The surface covered by this 93-residue minibinder combined a partly hydrophobic helical face with neighbouring loops carrying aromatic, polar and charged side chains. It belonged to a low molecular weight phosphatase family protein from Bacillota.

Target sequence, possibly one domain of the protein: MKILFVCTGNTCRSPMALGLFRLLVQQKDTAGRFILDSAGLSAAEGLPASKNAILVCQELGIDISSHQARRISGSELDLWDTFFTMSRTHAYILEQAGAPSQKIYVPSYIEDPFGQDLDAYRRCRDKLAEQLELFYQQTAAPFLRLES

Starting binder: GLVERYFNTAKGFLKEIVEEHRKGLLRIKANGDMEGVRETYRTHKEELKLMFKWFFEHFFAAHGLSKELMEENWQRFLKILEKLYEDLRKELQ

Every structure and outcome here was computed, and none rests on a binding measurement. Each design was built on the best one so far, the incumbent, and compared with it.

The first design carried M51Y, in binder helix 2, where methionine lay against target T8, L41 and I93. It ranked far lower than the start. The complex could not be modelled reliably, but a plausible reading is that a rigid ring with a polar tip did not fit a space that flexible methionine could follow.

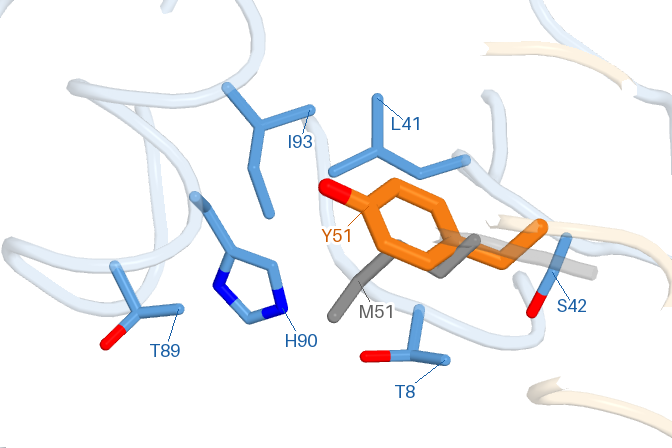
M51Y beside target T8, L41, S42, T89, H90 and I93, with the old side chain gray, the new one orange and target residues blue. Dashes in these pictures mark polar contacts in a single prediction; the text goes by what most predictions agree on, which may be fewer bonds.

E20D shortened a helix 1 glutamate that rested on target Y109. The substitution was predicted to be neutral and was not kept. Aspartate still touched Y109 and added a hydrogen bond to it, but sat near the like charge of target E111, while binder R27 lost its hydrogen bond to target Q116. The gain and the costs may have cancelled.

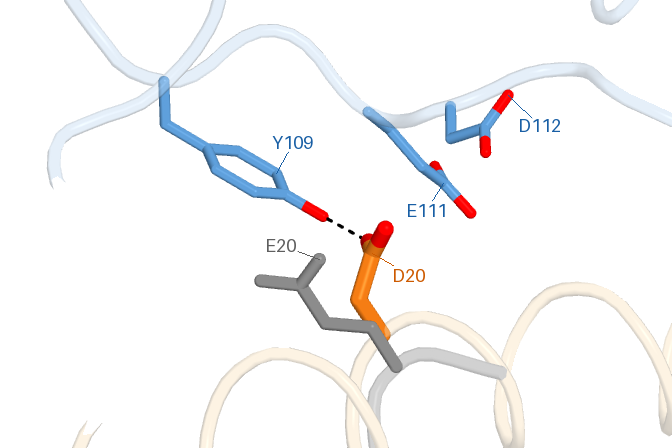
E20D with target Y109, E111 and D112.

In helix 2, T43I replaced a threonine that touched target F114. This design ranked about level with the start, which remained the incumbent. Isoleucine met the same ring, and the hydrogen bond from binder R27 to target Q116 was again lost. A larger, greasier side chain apparently offered no net advantage.

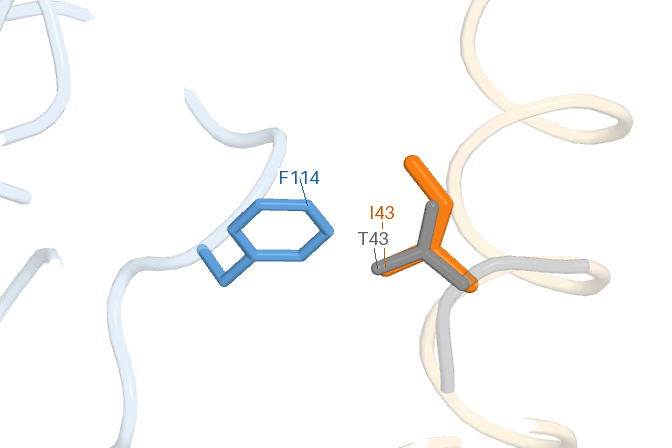
T43I with target F114.

F13H changed the helix 1 phenylalanine nestled against target R88, T89 and Y92. The variant was predicted to bind far more weakly, and its placement on the target was uncertain. Histidine is also a flat ring, but smaller and more polar, which suggests that this patch needed a broad nonpolar face.

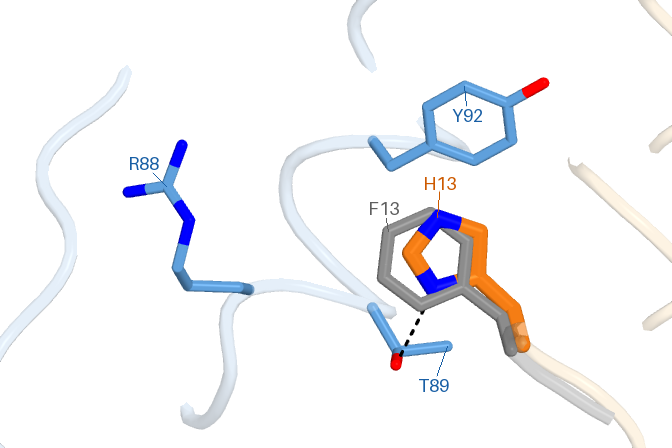
F13H among target R88, T89 and Y92.

R27H, also in helix 1, replaced an arginine that formed a salt bridge with target E111 and a hydrogen bond with Q116, though it lay near the positive charge of target R123. It was expected to hurt greatly. No trustworthy arrangement emerged, but histidine, short and mostly uncharged, probably could not supply the reach or charge for those interactions.

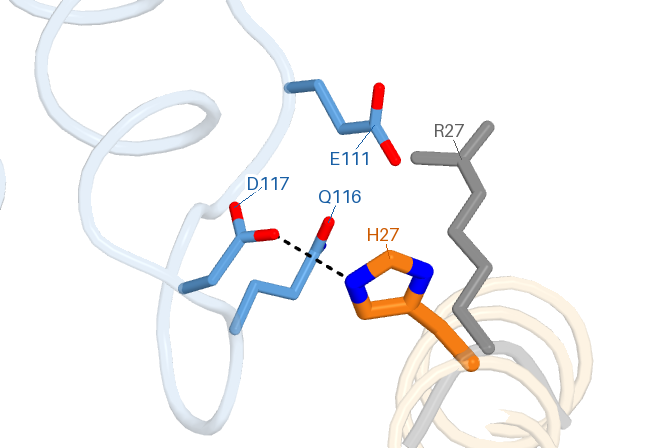
R27H with target E111, Q116 and D117.

M51I put isoleucine in place of the binder methionine that contacted target T8, L41 and I93. It ranked far lower, with no dependable model of the complex. Since isoleucine is thoroughly hydrophobic, greasiness alone seemed insufficient. Taken with the tyrosine result, this pointed to the value of methionine's long, unbranched, adaptable shape.

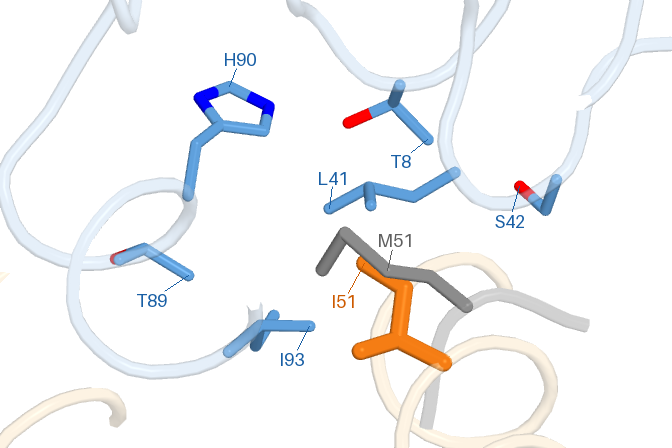
M51I beside target T8, L41, S42, T89, H90 and I93.

F55D exchanged the helix 2 phenylalanine covering target Y92, I93 and Q96 for aspartate. The substitution was predicted to be strongly deleterious, and the binder could not be positioned with confidence. It likely both removed nonpolar packing and placed a charge where shedding water would be costly.

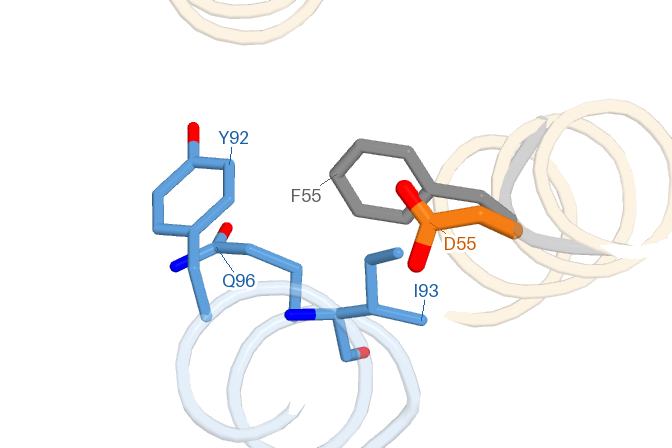
F55D, laid onto the earlier design's pose, with target Y92, I93 and Q96.

One residue earlier, W54Y altered a tryptophan spanning target L41, I72, I93 and A97. This design was predicted to bind much more weakly. Its contacts could not be read reliably, but tyrosine's single ring may have been too small to bridge the target's helix and loops as the indole had.

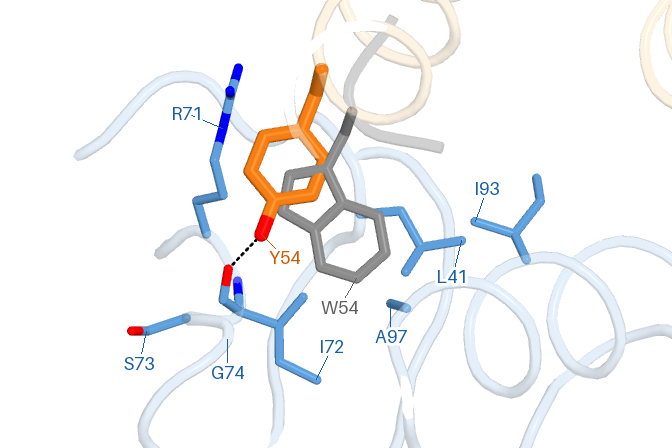
W54Y with target L41, R71, I72, S73, G74, I93 and A97.

F59A cut back a helix 2 phenylalanine that only grazed target Q96. It ranked far higher and became the incumbent. Alanine settled against Q96, and contacts appeared along the helix: binder L50 made a backbone hydrogen bond with target R71, binder W54 hydrogen-bonded to the backbone of target I72, and binder A62 reached target A97. The bulky ring had probably kept the helix from seating fully, so that trimming one side chain benefited several neighbours.

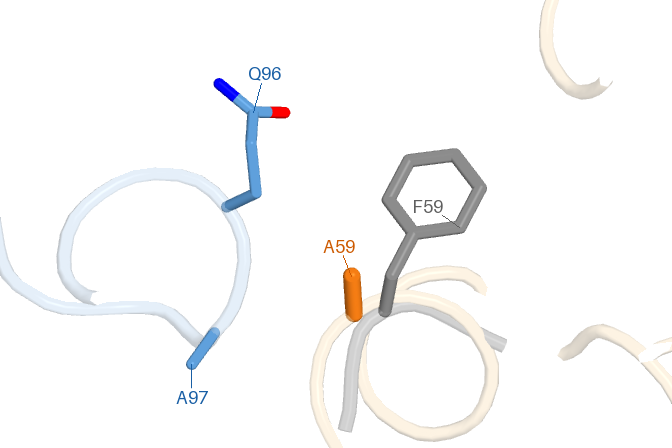
F59A with target Q96 and A97.

On the F59A background, G12E added a side chain at a helix 1 glycine that had no consistent contact with the target. It was expected to hurt and was dropped. Glutamate found no steady partner either, although binder Y6 gained a hydrogen bond to target Q96. The contacts did not explain the decline.

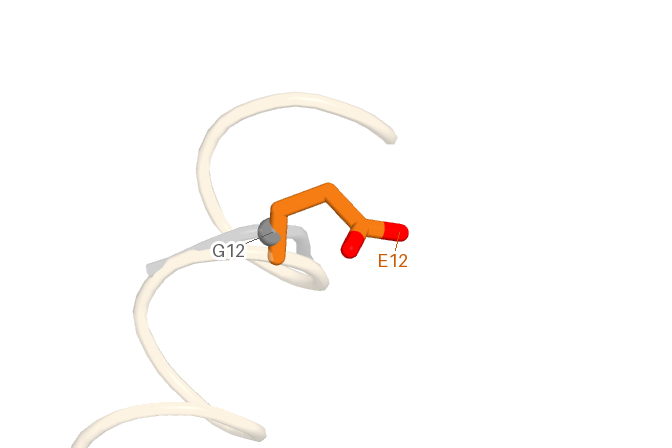
G12E, with no target residue close enough to be drawn.

T9F placed an aromatic ring where a helix 1 threonine leaned on target Y92. The design ranked far below the incumbent and yielded no convincing bound structure. Aromatic pairs can pack well, but there may have been room here only for a small side chain.

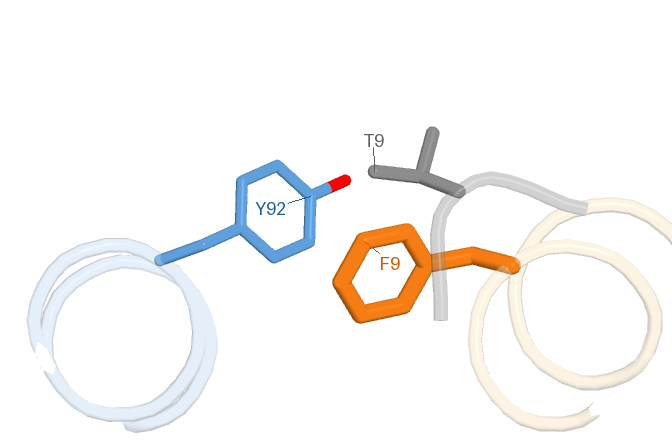
T9F with target Y92.

L50G removed the side chain of a helix 2 leucine that touched target S42 and made a backbone hydrogen bond with target R71. The design was predicted to bind much more tightly, making F59A/L50G the incumbent. Glycine gave up the S42 contact but kept the bond to R71, and binder G24 gained a backbone hydrogen bond with target Q116. Glycine usually destabilizes a helix, so relief of crowding against the target's loops may have outweighed that cost.

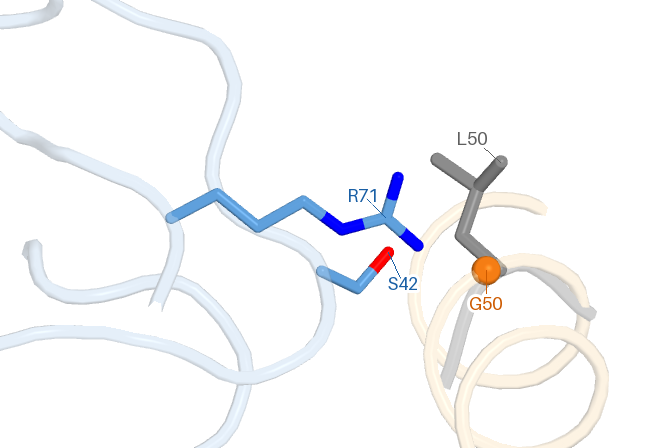
L50G with target S42 and R71.

A59L enlarged the binder alanine that sat against target Q96. It was predicted to be deleterious, and alanine stayed. Leucine only brushed Q96, and the contacts of binder A62 with target A97 and binder H63 with target Q96 disappeared. Like phenylalanine before it, leucine seemed to prop this end of the helix away from the target.

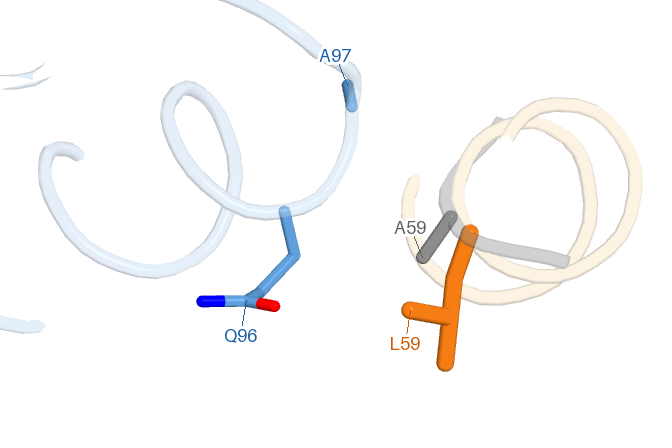
A59L with target Q96 and A97.

N31K changed a helix 1 asparagine with no lasting target contact. The ranking was essentially unchanged, so the incumbent stood. Lysine did form a salt bridge with target D117, but ion pairs at the rim of an interface compete with water and restrict flexible side chains, which could explain the lack of benefit.

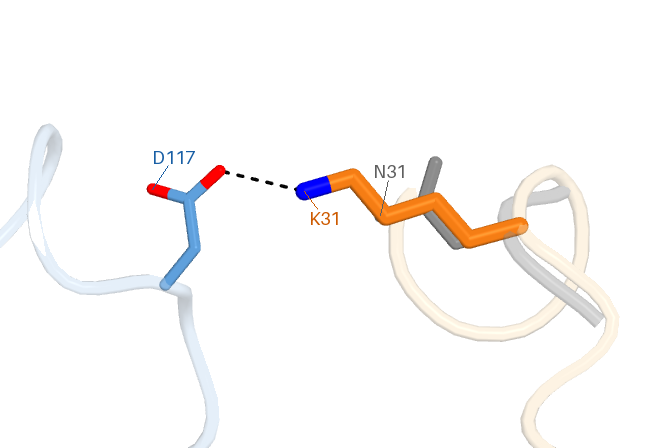
N31K with target D117.

I28L swapped the helix 1 isoleucine lying over target G115 for its isomer. This was predicted to be neutral and was not carried forward. Leucine covered the same glycine, suggesting that the position of the branch mattered little here.

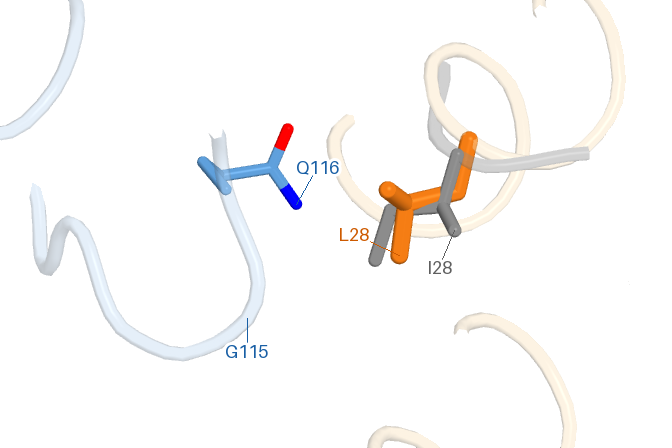
I28L with target G115 and Q116.

T43V exchanged a hydroxyl for a methyl on the binder threonine beside target F114. It was expected neither to help nor to hurt, and threonine was retained. Valine kept the F114 contact, as isoleucine had, so any of these three beta-branched residues appeared adequate.

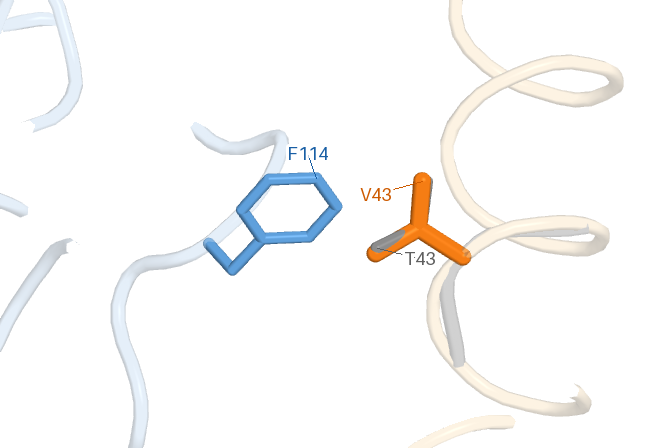
T43V with target F114.

The best design overall was F59A/L50G, which ranked far higher than the start and had a confidently predicted interface.

Its sequence: GLVERYFNTAKGFLKEIVEEHRKGLLRIKANGDMEGVRETYRTHKEELKGMFKWFFEHAFAAHGLSKELMEENWQRFLKILEKLYEDLRKELQ

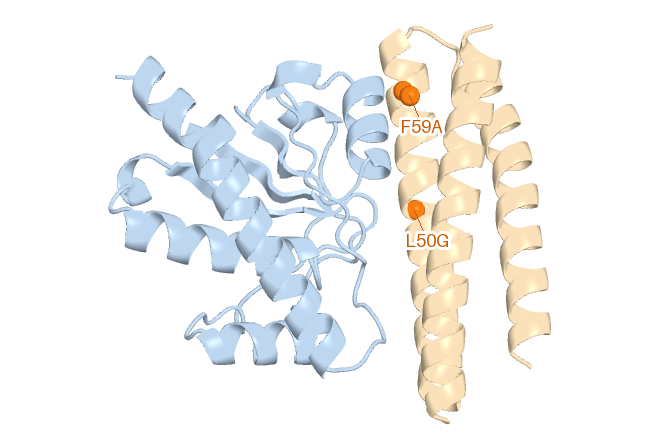
The whole final complex, with the target pale blue, the binder pale orange and the side chains changed by F59A/L50G as orange spheres.

For this target, the predictions favored a closely fitted hydrophobic core. Binder F13 supplied a nonpolar ring against target R88, T89 and Y92, while flexible M51 and the large aromatics W54 and F55 gathered around target I93. They also favored a long, positive side chain at binder position 27, where arginine reached target E111 and Q116. Every replacement tried at these positions ranked far lower, including seemingly conservative ones such as M51I and W54Y.

Around that core, the predictions favored small binder residues: glycine at 50, alanine at 59, and threonine over phenylalanine at 9. Binder positions 20, 28 and 43 tolerated similar side chains, and an extra salt bridge from position 31 made no clear difference. The things to avoid, as modelled, were polarity or altered shape in the core, glutamate at binder position 12, and bulk beside the core that could keep the helices from settling onto the target.